Engineer: The target is a bacterial beta/gamma crystallin 'Greek key' domain-containing protein: MRRIIYLLLVVAMMTTTITPASASNVHVVGGGNGTCTYDGYHDYFSDVVFASTQVNSGPCSTVKVEAKIKVNGSWTIRSWYGYSGYVERSWGYDDFNWTRHTVWGGPSPAVWKIY

The starting nanobody, numbered sequentially along its chain, is: EVQLLESGGGLVQAGDSLRLSCAASGRTSGIRSVGWFRQAPGKEREFVAAISLNFDRTYYADSVKGRFTISRDNAKNTVYLQMNSLKPEDTAIYYCAARDPFSGGKIDSEDEYDYWGQGTQVTVSS

A model of the two together, with the target as the first chain:
Amino acid sequence: MRRIIYLLLVVAMMTTTITPASASNVHVVGGGNGTCTYDGYHDYFSDVVFASTQVNSGPCSTVKVEAKIKVNGSWTIRSWYGYSGYVERSWGYDDFNWTRHTVWGGPSPAVWKIY
Amino acid sequence: EVQLLESGGGLVQAGDSLRLSCAASGRTSGIRSVGWFRQAPGKEREFVAAISLNFDRTYYADSVKGRFTISRDNAKNTVYLQMNSLKPEDTAIYYCAARDPFSGGKIDSEDEYDYWGQGTQVTVSS
Repeated sequence: MRRIIYLLLVVAMMTTTITPASASNVHVVGGGNGTCTYDGYHDYFSDVVFASTQVNSGPCSTVKVEAKIKVNGSWTIRSWYGYSGYVERSWGYDDFNWTRHTVWGGPSPAVWKIY
Repeated sequence: EVQLLESGGGLVQAGDSLRLSCAASGRTSGIRSVGWFRQAPGKEREFVAAISLNFDRTYYADSVKGRFTISRDNAKNTVYLQMNSLKPEDTAIYYCAARDPFSGGKIDSEDEYDYWGQGTQVTVSS
């Protein structure tokens, strides 16, 4: 059972017992206009993935969600932007790899993958 | 640290209805989906239904489609499983489980759920 790995990596990095898979769930706070909190999420069932990128607090507004999917035998990356701190999209596929989540508003964008 | 408590199980007859509740407490604002799984004696735990809170979508195992409905009450931090037209083969311990905001994966895979309740027994007699 997976626990709140992000919290253990951030606050207890000298004493953590969290495995390497936890790095993909890092909750990063930042912002060029102030401090933002944010997350990303996906789920899939059969041949469709639903994915979102969400700002939970702070002034960040530009976000992106992407999926690495196989369509008609070829791998491609599909993406969609949001400008109000939230974006969600679904994509159908023949095969699925990961989603990637991006939040702008700090000195550099926060970017992470979820497998 | 999320805590889940199932309730509403019991002994009923074939054809009856039951509603299970999954009450969440602790840091519940991060929960992205809630799923129901069940385990019959001598069998592996299997997926029953899930609700994705972000996307307002529901998912069902084929064996329960049309009979079971998953729903939520955000004011009470509670997810419900309405079970209609119950059959003896629905007899199992029913578990609710939840996923956090940085999780991903198949909605019907128990390995993708981070928090688990202790379960509630449902027994359907013929």

Analyst: Every binding verdict here, like every structure, is predicted rather than measured.

Engineer: Do p.Ser33Tyr in CDR1 and p.Asp114Glu in CDR3 leave binding intact?

Analyst: No, they are predicted to impair it. Binder Ser33 hydrogen-bonds to target Tyr41, while binder Asp114 only grazes the target. Tyrosine may be too bulky at 33, but the variant has no reliable pose to show this. The starting design stays.

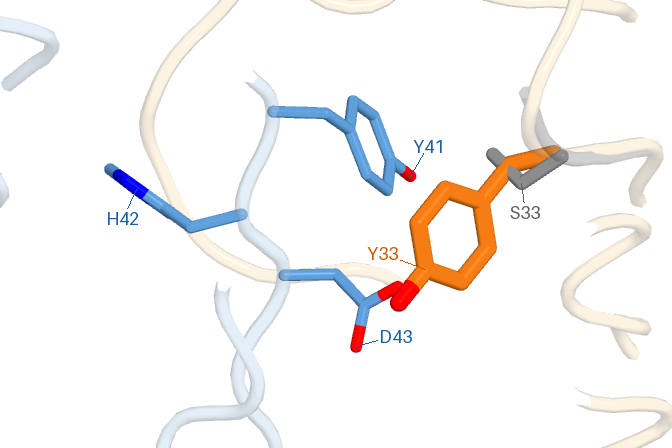
Overlay of p.Ser33Tyr on the earlier pose, with the old side chain gray, the new one orange, and target Tyr41, His42 and Asp43 blue. In every panel, a dashed line is a polar contact in that particular model; the text goes by what most predictions agree on, which may be fewer bonds.

Engineer: Would p.Ser52Gly in CDR2 and p.Pro101Gly in CDR3 strengthen the grip?

Analyst: No, the modelled grip weakens, so neither is kept. Binder Ser52 hydrogen-bonds to target Asp43, and Pro101 rests against target Asp39. Glycines remove both side chains and may loosen the loops, though the resulting pose is uncertain.

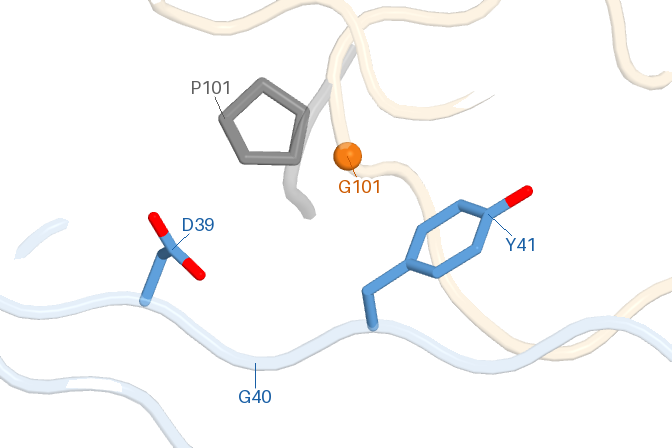
Overlay of p.Pro101Gly on the earlier pose, near target Asp39, Gly40 and Tyr41.

Engineer: Tell me if p.Phe102Pro and p.Ser103Tyr in CDR3 compromise binding.

Analyst: They don't; predicted binding strengthens, making this the best design so far. Pro102 gives up phenylalanine's packing against target Asp39 and Trp112. Tyr103, where serine made only glancing contact, pairs backbones with target His42 and leans on target Ile114.

The pose shifts: binder Arg99 gains a salt bridge to target Asp43, and binder Phe55 and Gly105 gain contacts with target His42, while binder Ser33, Asn54 and Tyr59 lose hydrogen bonds. CDR3 may fit the target strand better, but neither replacement can be credited alone.

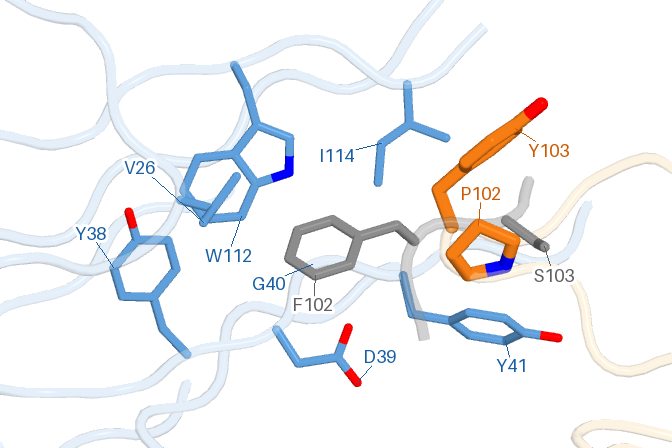
Replacements p.Phe102Pro and p.Ser103Tyr, with target Asp39, Tyr41, Trp112 and Ile114.

Engineer: Are p.Arg99Gly and p.Tyr103Val in CDR3 likely to harm binding?

Analyst: Yes, severe harm is predicted, and both are dropped. Glycine cannot make Arg99's salt bridge to target Asp43 or its side-chain bond to target Tyr41. Valine lacks Tyr103's reach toward target Ile114. Either could matter, and no dependable pose emerges.

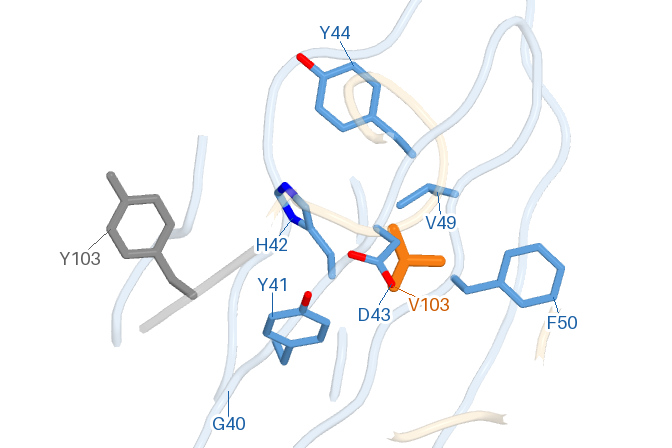
Overlay of p.Tyr103Val on the earlier pose, near target Tyr41, His42 and Asp43.

Engineer: I'm thinking about p.Tyr59Thr in CDR2 with p.Gly104Pro in CDR3. Worth it?

Analyst: Probably not; binding is predicted to fall sharply. Binder Tyr59 lies against target Phe45 and Phe50, which threonine may not reach. Proline could distort the loop where Gly104 skims target Tyr41 through Asp43. Without a trustworthy pose, both explanations are tentative.

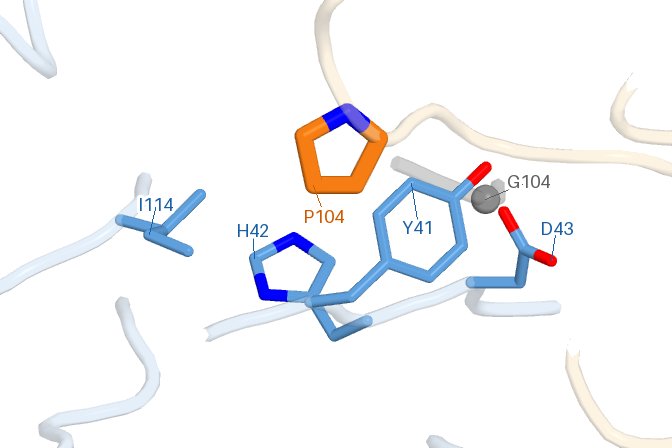
Replacement p.Gly104Pro, with target Tyr41, His42, Asp43 and Ile114.

Engineer: Do p.Asn54Gln in CDR2 and p.Ile107Val in CDR3 leave binding intact?

Analyst: Yes, and predicted binding improves greatly, giving a new best design so far. In a shifted pose, binder Gln54 keeps asparagine's packing against target Tyr41 and adds hydrogen bonds to the target's Ser52 and Gln54, plausibly through its longer reach. Val107 retains isoleucine's contacts with target Asp43 and Phe45 and its backbone bond to target Tyr44, and now also nestles against that tyrosine. This round doesn't separate their contributions.

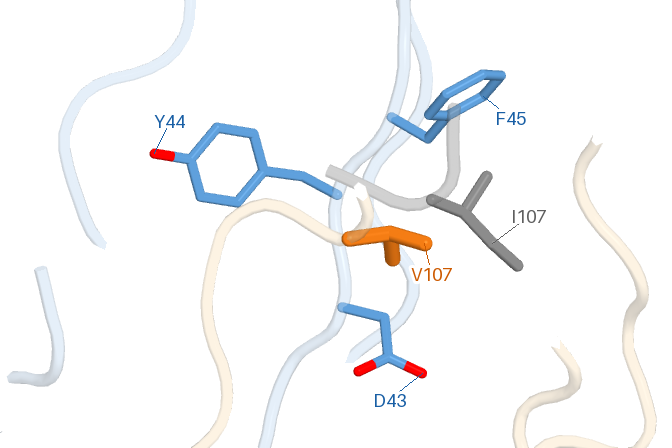
Replacement p.Ile107Val, with target Asp43, Tyr44 and Phe45.

Engineer: Would p.Ser33Thr in CDR1 strengthen the grip?

Analyst: Yes, it strengthens modelled binding and is carried forward. Ser33 has by now regained its hydrogen bond to target Tyr41; Thr33 bonds to both that residue and target Asp43. Its methyl group may orient the hydroxyl without tyrosine's bulk. Binder Gln54 also gains a bond to target Tyr86, and binder Arg99 engages target Tyr41, although binder Tyr103 loses its packing against target Ile114.

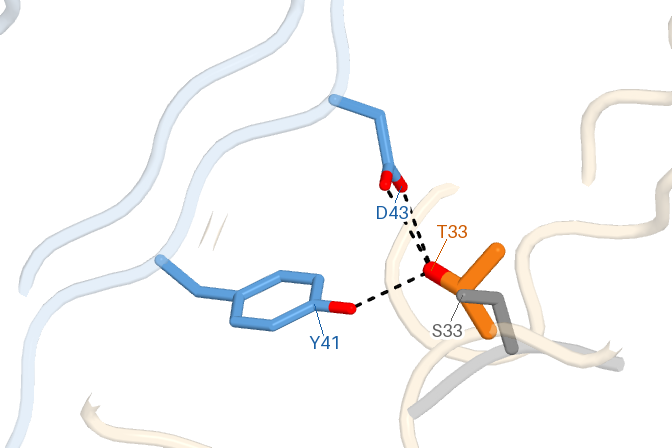
Replacement p.Ser33Thr, with target Tyr41 and Asp43.

Engineer: Tell me if p.Arg32Glu in CDR1 and p.Pro102Arg in CDR3 compromise binding.

Analyst: Yes, predicted binding is badly compromised, so both are discarded. Glu32 still contacts target Tyr41, but loses arginine's salt bridge to target Asp39, whose charge may repel it. Arg102 makes a backbone hydrogen bond to target Asn25, whereas proline hardly touched the target. The pose moves, and binder Thr33 and Ser52 lose their bonds to target Asp43.

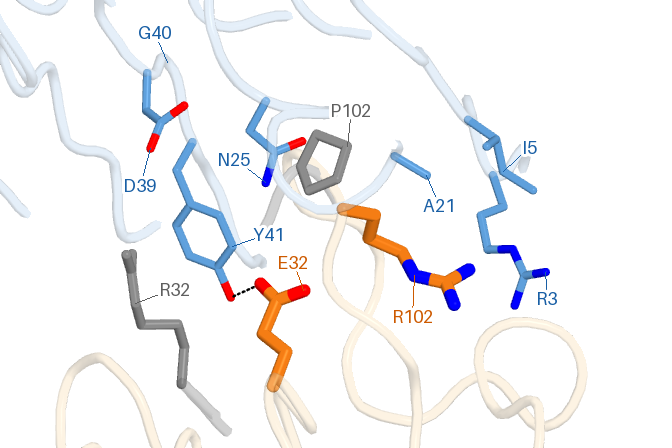
Replacements p.Arg32Glu and p.Pro102Arg, with target Asn25, Asp39 and Tyr41.

Engineer: Is p.Gly104Tyr in CDR3 likely to be harmful?

Analyst: Yes, it is expected to be very harmful, so glycine stays. The ring presses against target Tyr41, which glycine only brushed, but the binder shifts. Its Arg32 loses the salt bridge to target Asp39, and its Thr33 loses the bonds to target Tyr41 and Asp43. Bulk here seems to dislodge CDR1.

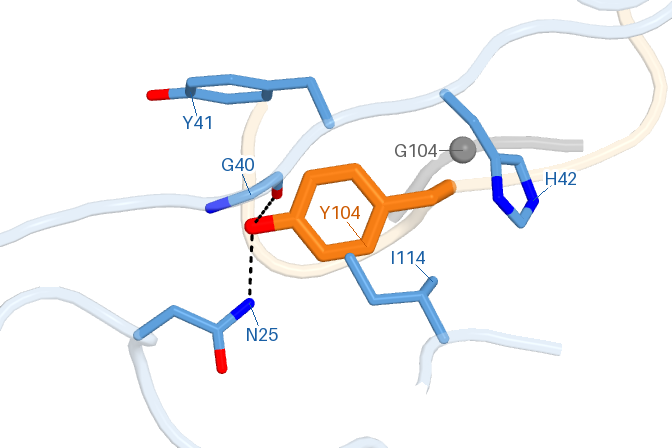
Replacement p.Gly104Tyr, with target Tyr41, His42 and Ile114.

Engineer: How about p.Arg32Asn in CDR1 with p.Gly105Asp in CDR3? Worth it?

Analyst: Probably not; a steep fall in binding is predicted, with no credible pose. Neutral asparagine cannot replace Arg32's salt bridge to target Asp39. Binder Gly105 pairs backbones with target His42 and Tyr44, a close approach that may leave little room for a charged side chain.

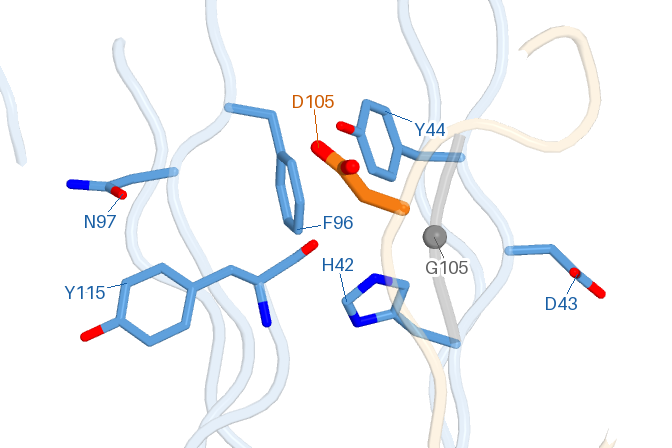
Overlay of p.Gly105Asp on the earlier pose, near target His42, Asp43 and Tyr44.

Engineer: Do p.Arg57Tyr in CDR2 and p.Val107Thr in CDR3 leave binding intact?

Analyst: No, they greatly impair computed binding and aren't kept. Tyr57 adds target Phe45 to arginine's contact with target Phe50. Thr107 adds hydrogen bonds to target Asp43 and Tyr44 but loses valine's packing against the latter, and binder Gly105 loses its backbone pairing with target His42. These mixed changes don't readily explain so large a drop.

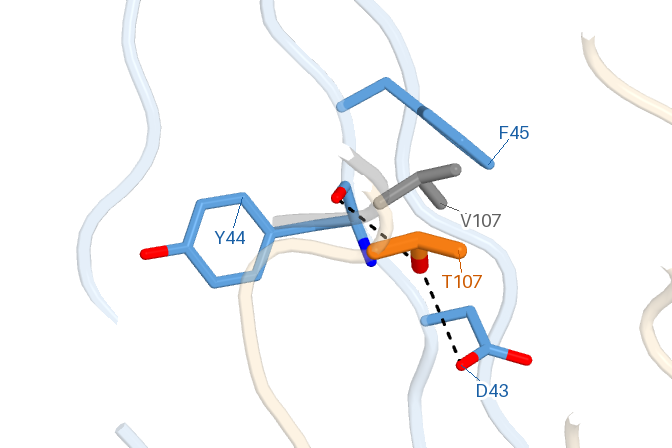
Replacement p.Val107Thr, with target Asp43, Tyr44 and Phe45.

Engineer: Would p.Pro101Val in CDR3 strengthen the grip?

Analyst: No, the predicted grip is much weaker, so proline remains. Pro101 sits against target Asp39 and Tyr41, whereas valine meets target Arg2 instead. Binder Gln54 loses its bond to target Tyr86, and binder Arg99 its packing against target Tyr41. Proline's ring probably holds the loop in a useful shape.

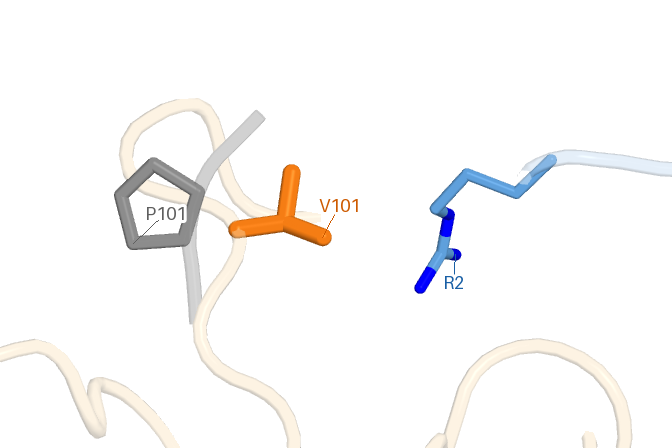
Replacement p.Pro101Val near target Arg2, with the old binder laid onto the new pose.

Engineer: Tell me if p.Pro102Gly and p.Gly105Ala in CDR3 compromise binding.

Analyst: Yes, heavily in the prediction, and neither is retained. Position 102 has little contact either way. Ala105 keeps the backbone pairing with target His42 and Tyr44 but loses a further bond to that histidine. Despite some gains elsewhere, binder Arg32, Thr33 and Gln54 lose links to target Asp39, Tyr41 and Tyr86, respectively. Added flexibility or the new methyl could be responsible.

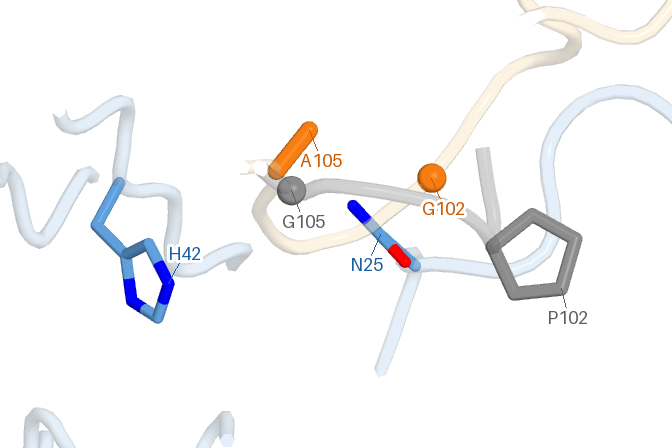
Replacements p.Pro102Gly and p.Gly105Ala near target Asn25 and His42, with the old binder laid onto the new pose.

Engineer: Are p.Ser52His in CDR2 and p.Pro102Leu in CDR3 likely to be harmful?

Analyst: Yes, a large loss is expected, so both are set aside. His52 trades serine's bond to target Asp43 for contacts with target Tyr41, while Leu102 remains peripheral. As the pose shifts, binder Thr33 loses its bond to target Asp43, and binder Gln54 its contacts with target Tyr41 and Ser52. Histidine may be too large for this polar network.

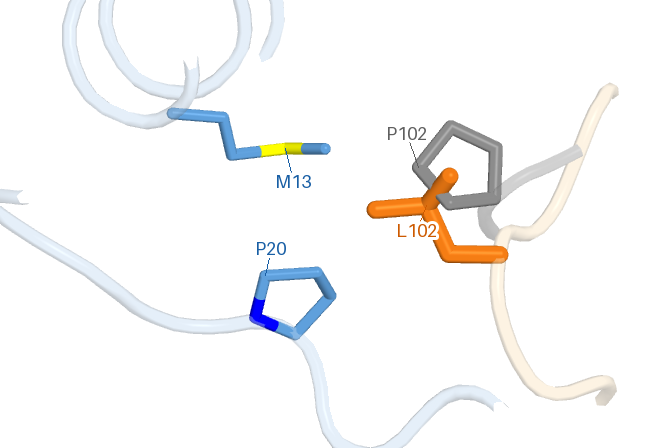
Replacement p.Pro102Leu near target Met13 and Pro20, with the old binder laid onto the new pose.

Engineer: I'm considering p.Gly104Phe in CDR3. Worth it?

Analyst: Probably not; modelled binding falls a long way. Like tyrosine, phenylalanine gains packing against target Tyr41 while binder Arg32 loses its salt bridge and Thr33 its hydrogen bonds. That points to ring bulk, rather than tyrosine's hydroxyl, as the problem.

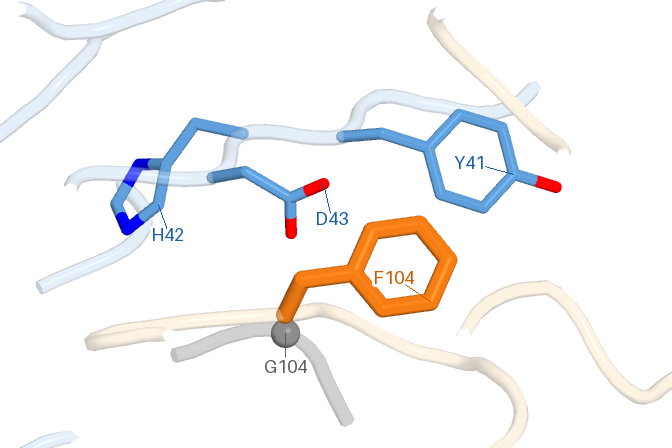
Replacement p.Gly104Phe near target Tyr41, His42 and Asp43, with the old binder laid onto the new pose.

Engineer: Does p.Gln54Phe in CDR2 leave binding intact?

Analyst: No, it severely impairs predicted binding, so glutamine stays. Phenylalanine lies against target Ser52, Gln54 and Tyr86 but cannot hydrogen-bond to them as glutamine does, and the packing against target Tyr41 goes too. This patch appears to need a polar partner.

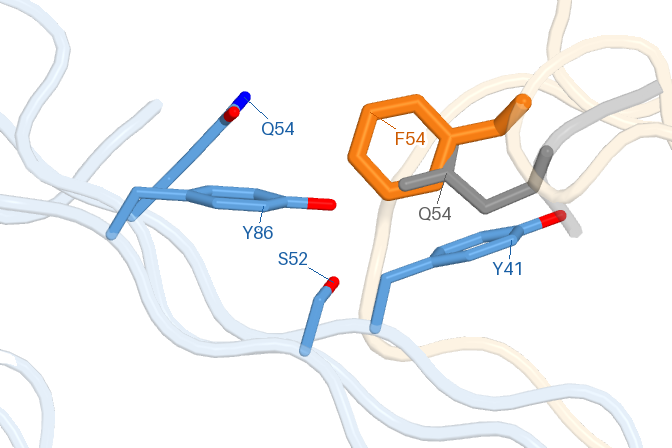
Replacement p.Gln54Phe, with target Tyr41, Ser52, Gln54 and Tyr86.

Engineer: Would p.Arg99His in CDR3 strengthen the grip?

Analyst: No, the computed grip is far weaker, and arginine is retained. Arg99 packs against and hydrogen-bonds to target Tyr41 while forming a salt bridge with target Asp43. Histidine, shorter and mostly neutral, probably cannot do both jobs, though its pose is unresolved.

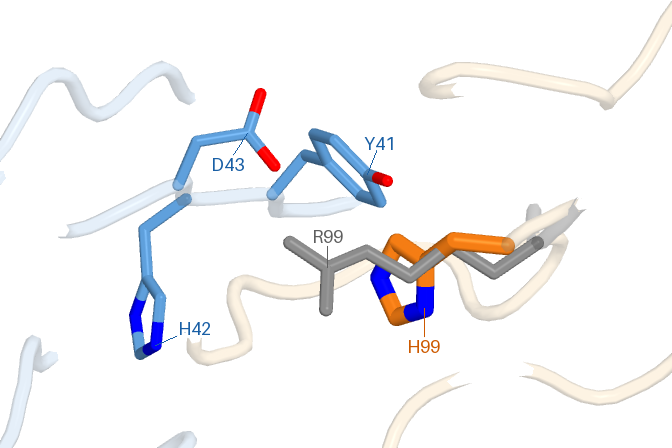
Overlay of p.Arg99His on the earlier pose, near target Tyr41, His42 and Asp43.

Engineer: Which design is best overall?

Analyst: The one carrying p.Ser33Thr, p.Asn54Gln, p.Phe102Pro, p.Ser103Tyr and p.Ile107Val. Its interface is confidently modelled, and its predicted binding is far better than the start's: EVQLLESGGGLVQAGDSLRLSCAASGRTSGIRTVGWFRQAPGKEREFVAAISLQFDRTYYADSVKGRFTISRDNAKNTVYLQMNSLKPEDTAIYYCAARDPPYGGKVDSEDEYDYWGQGTQVTVSS

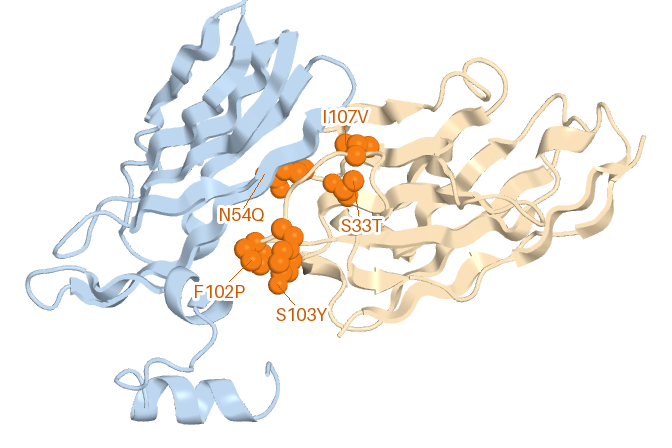
The final complex, with the target pale blue, the binder pale orange and the changed side chains as orange spheres.

Engineer: What does this target want from a binder?

Analyst: The predictions favor a close fit along the target strand from Asp39 to Phe45. Binder Arg32 and Arg99 supply long, positive side chains for target Asp39 and Asp43, and binder Thr33 and Ser52 offer small hydroxyls to the latter. Binder Gln54 extends an amide to target Ser52, Gln54 and Tyr86. The binder's aromatic Phe55 covers a broad patch including target Tyr41 and Phe50, although no round tests it, while binder Phe47, Tyr59 and Val107 provide hydrophobic packing around target Phe45.

In CDR3, they favor a rigid proline at 101 and glycines at 104 and 105, with the backbone at 105 and 107 pairing with the target strand. They disfavor removing either salt-bridging arginine or putting rings at 54 or 104, and, less certainly, bulk at 33, 52 or 105. New packing appears to be a poor trade when it breaks the polar network around target Tyr41 and Asp43.